Mutating a minibinder against a Roadblock/LAMTOR2 domain-containing protein

The target was a Roadblock/LAMTOR2 domain-containing protein, or possibly one domain of it.

Target sequence: MTMLSKPERLKSILQNLRISLPELRGAMVATTDGLPIAQAFSDNTDANRVAAMAATALGLGKRINDTLGTGSLNEMSVSGMDGQVFIYSVGAKGVLAVVAPAGTNLGLLHMEARDAAQAVASVL

Starting binder: SMSAKELFEKYPEFFLDAMIDVDPDNDEDVEEFEKKYGKENLELAFEIKKEFKNMNEEDKKELSAIMEEYFKKKDQ

Predicted complex (target, then binder):
Amino acid sequence: MTMLSKPERLKSILQNLRISLPELRGAMVATTDGLPIAQAFSDNTDANRVAAMAATALGLGKRINDTLGTGSLNEMSVSGMDGQVFIYSVGAKGVLAVVAPAGTNLGLLHMEARDAAQAVASVL
Amino acid sequence: SMSAKELFEKYPEFFLDAMIDVDPDNDEDVEEFEKKYGKENLELAFEIKKEFKNMNEEDKKELSAIMEEYFKKKDQ
Repeated sequence: MTMLSKPERLKSILQNLRISLPELRGAMVATTDGLPIAQAFSDNTDANRVAAMAATALGLGKRINDTLGTGSLNEMSVSGMDGQVFIYSVGAKGVLAVVAPAGTNLGLLHMEARDAAQAVASVL
Repeated sequence: SMSAKELFEKYPEFFLDAMIDVDPDNDEDVEEFEKKYGKENLELAFEIKKEFKNMNEEDKKELSAIMEEYFKKKDQ
């Protein structure tokens, strides 16, 4: 039996997320240094730029929470006119980014993305 | 000296452990990595993290492409 690498296991989790939420533009997992480890986008999204921006955003969110005393960072979101990006802290060393179009059912998105974030954290 | 790309190609498990599993500021990560790979390789892990931080976007795209191709072959 060949043991799957962390990137292979993470790719599987992201593919399952897209099956559950087929409207997603995609999702990716990166290190907190901004190295993309796994991705599942339906288009030609530049994974390296998304990974770098997601890692930077997570770091800023942690600093905001520390400064204001609001506890450990769980999630950040960036809402635009045509969609939203959700950025999750996944373990101490990773970030999960989920990109959804406008009109996505956010309740269902949060349920599925939280499950995916938990699964990603257990791999990392 | 071996570049991050060359290191991934020759020692992919080491590269992934270095980039994913070790936070230089977390003593447990550092201790576990050193136990598995030794002190000289711990220093190399810190060097690749620094190299990656200093890579331009083109080099990062090239590294990511090499990693992605490696995993496609492993899935087959």

All structures and outcomes here were computed rather than measured, with each effect judged by comparing predicted complexes.

Variant 1. K61A/F71Q removed a positive charge and an aromatic ring from binder helix 5. The starting design, which served as the first baseline, could not be placed reliably on the target, so Lys61 and Phe71 had no known partners. The variant ranked worse and was dropped. Its own placement was also uncertain, leaving no contacts to explain the decline.

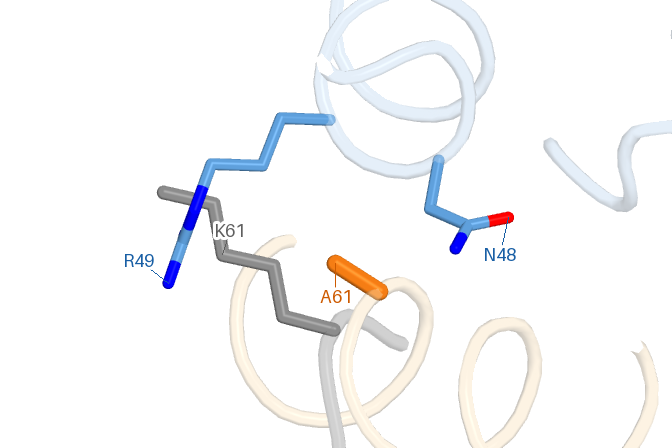
K61A near target Asn48 and Arg49, with the old binder laid onto the new pose and the old side chain in gray, the new one in orange and target residues in blue. Dashes in these pictures mark polar contacts in a single prediction; only those that persist from model to model count as bonds in the text.

Variant 2. F52V replaced a ring in binder helix 4, whose contacts were likewise undefined, with a small branched side chain. Predicted binding was reduced. No dependable binding mode emerged, so the loss of nonpolar surface was only a possible cause.

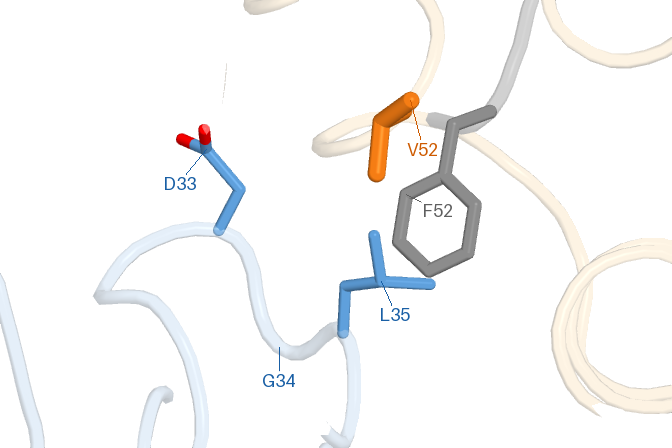
F52V with target Asp33, Gly34 and Leu35.

Variant 3. F52Y/F71K/K74R added a hydroxyl to the same ring and, in helix 5, exchanged a ring for lysine and a lysine for arginine. None of the old residues had assignable partners. This variant was predicted to bind more weakly. It found no clear position on the target, and the cause remained unknown.

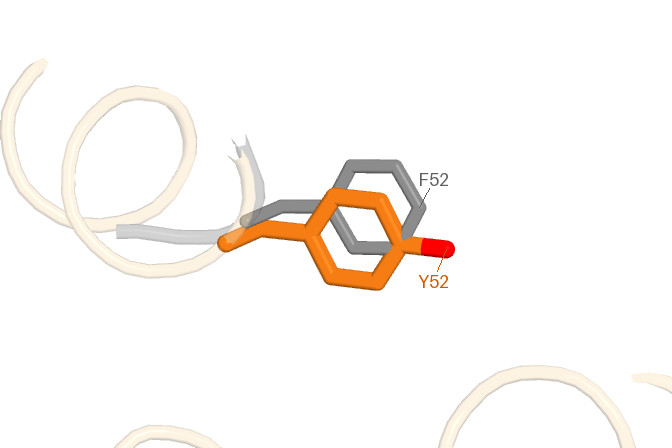
F52Y, with the old binder laid onto the new pose and no target residue near enough to draw.

Variant 4. S64Y/F71R put a ring at one helix 5 position and a positive charge at another, both still without defined contacts. Predicted binding was essentially unchanged. The placement stayed unresolved, and the starting design remained the baseline.

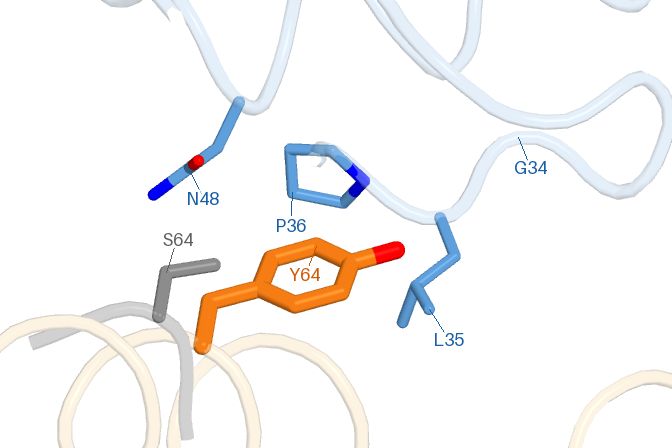
S64Y with target Gly34, Leu35, Pro36 and Asn48.

Variant 5. D25E/E43K/A65E lengthened an acidic loop residue, reversed a charge in helix 4 and added an acid to helix 5, all at sites with unknown partners. The variant ranked far better and became the baseline. The binder now had a defined position, yet none of the new side chains touched the target consistently. An indirect effect on its fold or charge distribution was possible, but no single mutation could be credited.

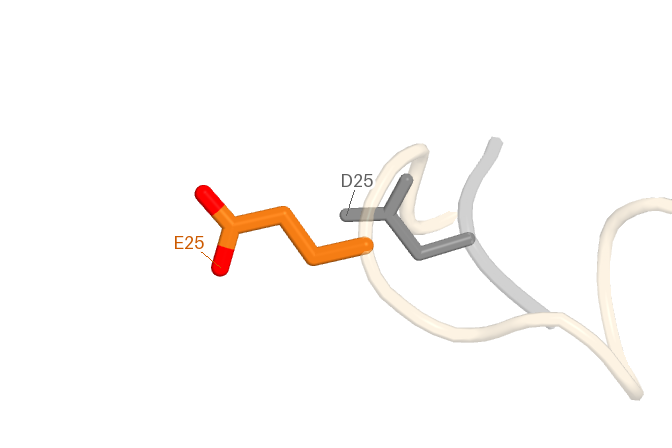
D25E, with no target residue near enough to draw.

Variant 6. D21E/K60E/F71L altered helices 2 and 5. In the baseline, Asp21 grazed target Lys93, Lys60 grazed target Asn48, and Phe71 lay against target Ser5 and Pro7. Predicted binding was sharply reduced. Glu21 formed a salt bridge with target Lys6, which binder Ile20 now also contacted, and Glu60 still brushed Asn48. However, Leu71 kept only Pro7, binder Leu16 left that proline, and binder Asp75 lost both its packing with target Leu4 and its hydrogen bond to the Ser5 backbone. The new ion pair apparently could not offset these losses along the target's N-terminal segment.

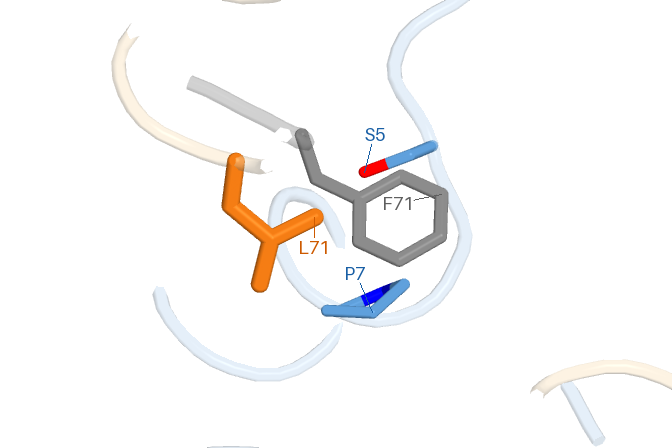
F71L with target Ser5 and Pro7.

Variant 7. K36E reversed a charge in binder helix 3, where Lys36 had no lasting contact with the target. The variant was predicted to bind more tightly, and the mutation was carried forward. Glu36 had no regular partner either, so contacts did not explain the gain, although longer-range electrostatics may have contributed.

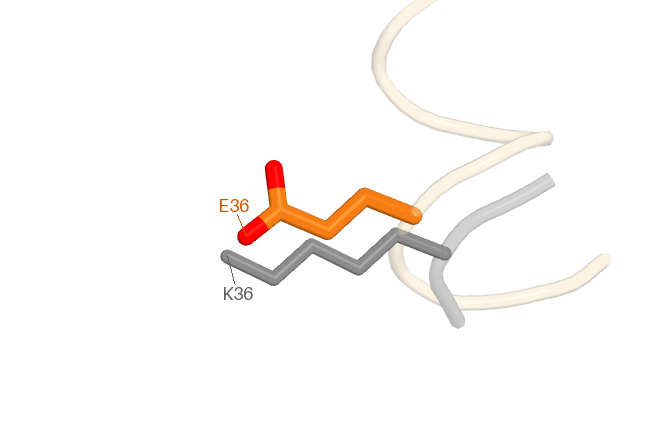
K36E, with no target residue within drawing range.

Variant 8. E9K/F71Y reversed a helix 1 charge that did not engage the target and added a hydroxyl to the ring resting on target Ser5 and Pro7. Predicted binding improved, making this the new baseline. Tyr71 kept the same partners, and Lys9 stayed out of contact. Elsewhere, binder Leu16 gained packing against target Ile37, as did binder Lys60 against target Asn48. Aromatic faces suit proline rings, and tyrosine preserved that match while the binder seemed to seat more closely. Either mutation could have been responsible.

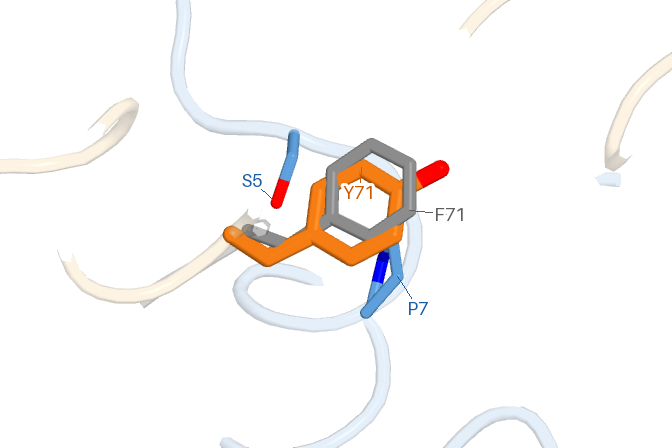
F71Y with target Ser5 and Pro7.

Variant 9. M19F/Y71F/D75N changed Met19 in helix 2, which lay on target Asp33 and Leu35, along with Tyr71 over Ser5 and Pro7, and Asp75 near the end of helix 5. Asp75 packed against target Leu4 and Glu8, despite sharing the latter's charge, and hydrogen-bonded to the backbone and side chain of Ser5. The combination ranked worse. Phe19 additionally reached target Thr31 and Phe71 kept its partners, but Asn75 retained only the packing. Binder Ile20 also lost target Ile37, and binder Phe52 lost Asp33. The missing hydrogen bonds, or displacement of neighbors by the rigid Phe19, could have accounted for the decline.

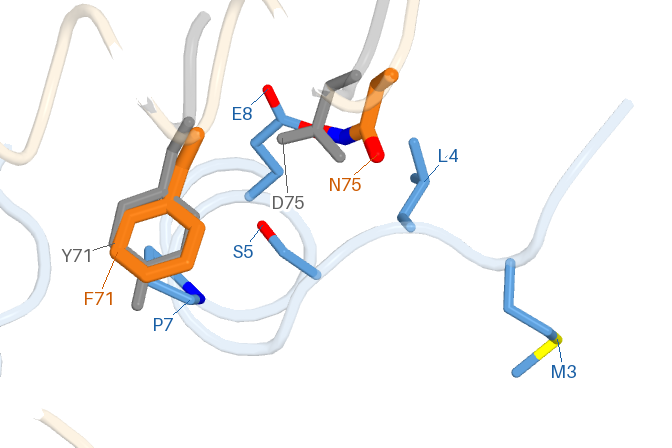
D75N and Y71F with target Met3, Leu4, Ser5, Pro7 and Glu8.

Variant 10. K74Q/D75N neutralized adjacent helix 5 residues: Lys74, which had no stable partner, and Asp75, which held target Leu4, Ser5 and Glu8. Predicted binding was reduced. Gln74 only brushed target Thr2, while Asn75 packed against and hydrogen-bonded to Glu8 but let go of Leu4 and Ser5. A carboxylate is a strong hydrogen-bond acceptor, and its hold on Ser5 was probably worth more than relief from repulsion with Glu8.

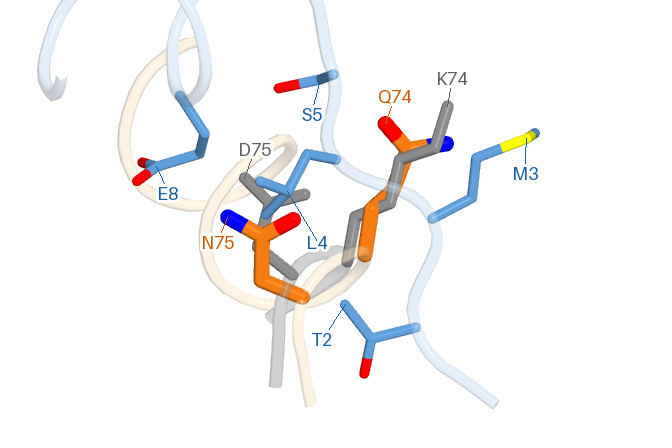
D75N and K74Q with target Thr2, Met3, Leu4, Ser5 and Glu8.

Variant 11. M19R/F52S put polar side chains in place of Met19 and Phe52, which together covered the target loop of Asp33, Gly34 and Leu35. The variant was predicted to bind much more weakly and could no longer be positioned reliably. Although arginine might seem a good partner for Asp33, the result suggested that this loop favored nonpolar cover.

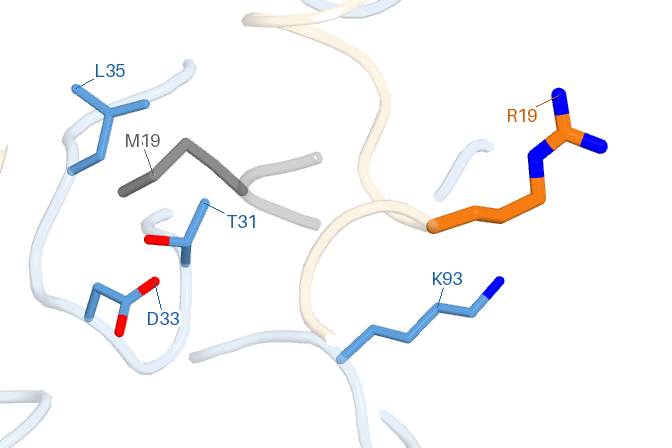
M19R with target Thr31, Asp33, Leu35 and Lys93, with the variant laid onto the earlier design's pose.

Variant 12. E57R/E68P/Y71F fell entirely in helix 5, where Glu57 formed a salt bridge with target Arg49, Glu68 had no regular partner, and Tyr71 covered Ser5 and Pro7. It ranked worse than the baseline. Arg57 paired with target Asp46 but sat near the like charge of Arg49, Pro68 grazed target Glu8, and Phe71 kept its packing. Binder Lys49 gained contact with target Asp33, while Leu16 and Lys60 lost their packing against target Ile37 and Asn48, respectively. Charge repulsion and proline's tendency to distort helices were both plausible causes.

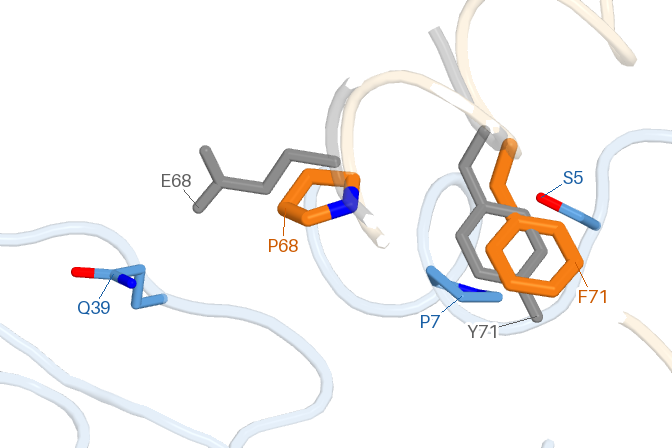
Y71F and E68P with target Ser5, Pro7 and Gln39.

Variant 13. D23N removed the charge from a binder loop residue that made no persistent target contact. Predicted binding stayed about the same, and the mutation was not kept. Asn23 was equally uninvolved, suggesting that this charge mattered little.

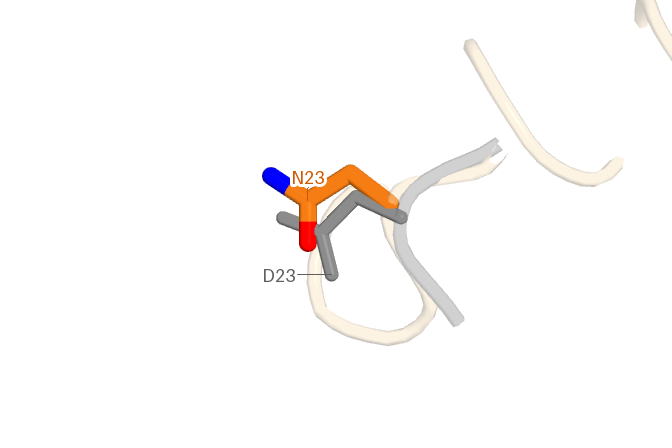
D23N, with no target residue close enough to show.

Variant 14. E32K reversed a charge in helix 3, where Glu32 did not engage the target. The variant ranked about level with the baseline, which was retained. Lys32 found no partner either, so the site appeared to tolerate both charges.

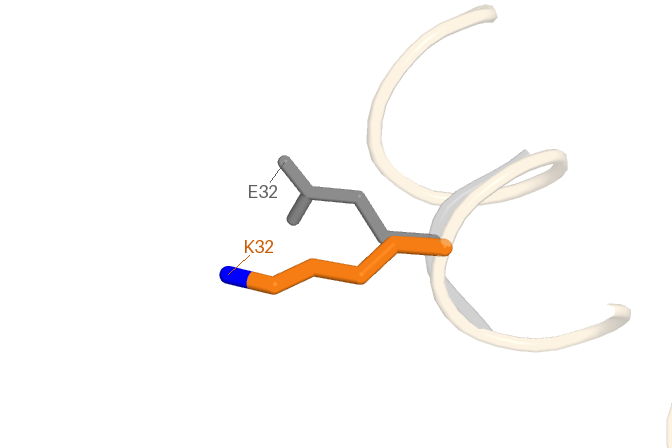
E32K, with no target residue near enough to draw.

Variant 15. F15G/K60L removed a helix 2 ring that lightly touched target Leu35 and replaced the helix 5 lysine lying against target Asn48. Predicted binding fell steeply. Gly15 made no lasting contact, Leu60 only skimmed Asn48, and binder Met67 came away from Leu35. Glycine may have destabilized the helix or left a cavity behind the binding face, though the shorter reach of Leu60 could also have mattered.

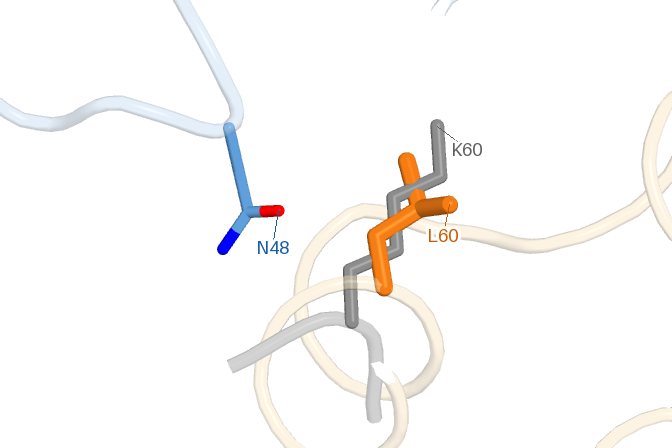
K60L with target Asn48.

Variant 16. L16F/F52A enlarged the helix 2 leucine that sat against target Pro7 and Ile37, and cut back the ring covering Asp33, Gly34 and Leu35. The variant ranked far worse and had no trustworthy placement. Crowding at position 16 was possible, and a cost for losing Phe52 would fit the decline in every variant that replaced it.

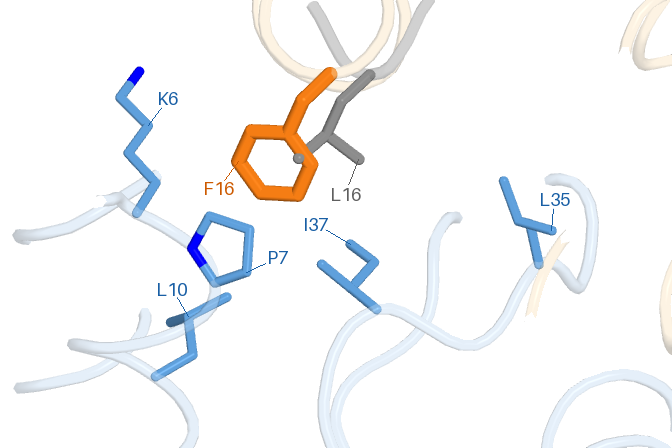
L16F with target Lys6, Pro7, Leu10, Leu35 and Ile37.

Variant 17. L63V/D75Y shortened a helix 5 leucine in marginal contact with target Leu35 and put a bulky ring in place of the aspartate bonded to Ser5. Predicted binding was greatly reduced, and the binder's position became uncertain. Losing the Ser5 hydrogen bonds was one plausible reason. Valine, which suits helices less well than leucine, may also have disturbed the fold.

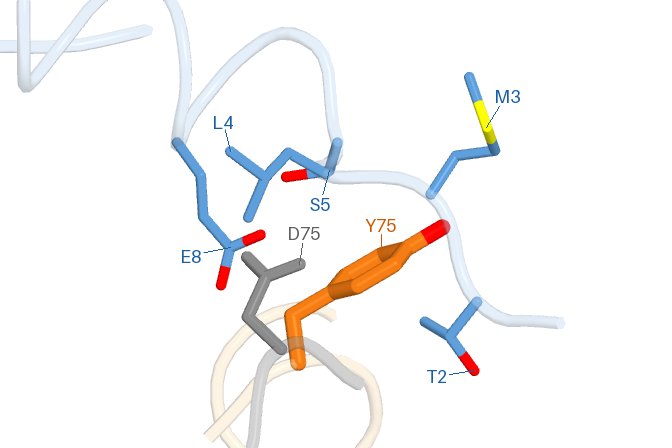
D75Y with target Thr2, Met3, Leu4, Ser5 and Glu8.

Variant 18. E25D/E32K restored the original loop aspartate and repeated the charge reversal of variant 14, both at sites without regular target partners. Predicted binding was essentially unchanged, and the baseline stood. Neither new residue engaged the target. Since E32K alone had also been neutral, Glu25 appeared dispensable in this background.

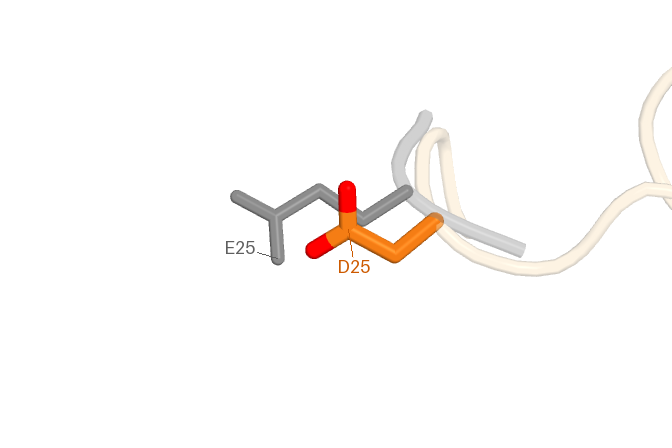
E25D, with no target residue within drawing range.

The best design overall was variant 8, which carried E9K/D25E/K36E/E43K/A65E/F71Y. It ranked far better than the start, and its interface was predicted with confidence.

Final binder: SMSAKELFKKYPEFFLDAMIDVDPENDEDVEEFEKEYGKENLKLAFEIKKEFKNMNEEDKKELSEIMEEYYKKKDQ

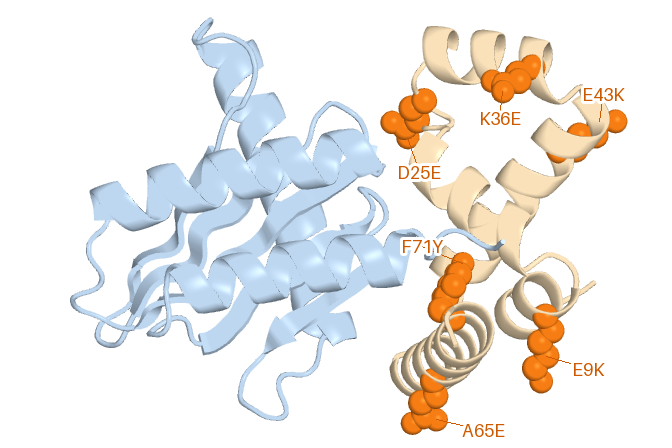
The whole final complex, with the target in pale blue, the binder in pale orange and side chains that differ from the start as orange spheres.

The predictions favored a nonpolar center on the binder. Phe52 covered the target's Asp33 to Leu35 loop, joined by the flexible Met19 and Met67. The aliphatic Leu16 met target Pro7 and Ile37, while binder Ile20 met Ile37 and Leu124. Along the target's N-terminal segment, the preferred residues were an aromatic at binder position 71, tyrosine in the best design, and an aspartate at 75 to accept hydrogen bonds from Ser5.

Around that center, the favored design used complementary polar groups. Binder Asp17, Lys49 and Glu57 formed salt bridges with target Lys6, Asp33 and Arg49, respectively. Target Asn48 was held by packing from binder Lys60 and a hydrogen bond with Ser64.

The predictions disfavored replacing Phe52 or Asp75, making the center polar or bulkier, putting a positive charge beside target Arg49, and introducing glycine or proline into the contacting helices, although most of these lessons came from combined mutations. They also favored some charge changes outside the interface, for reasons the contacts did not reveal.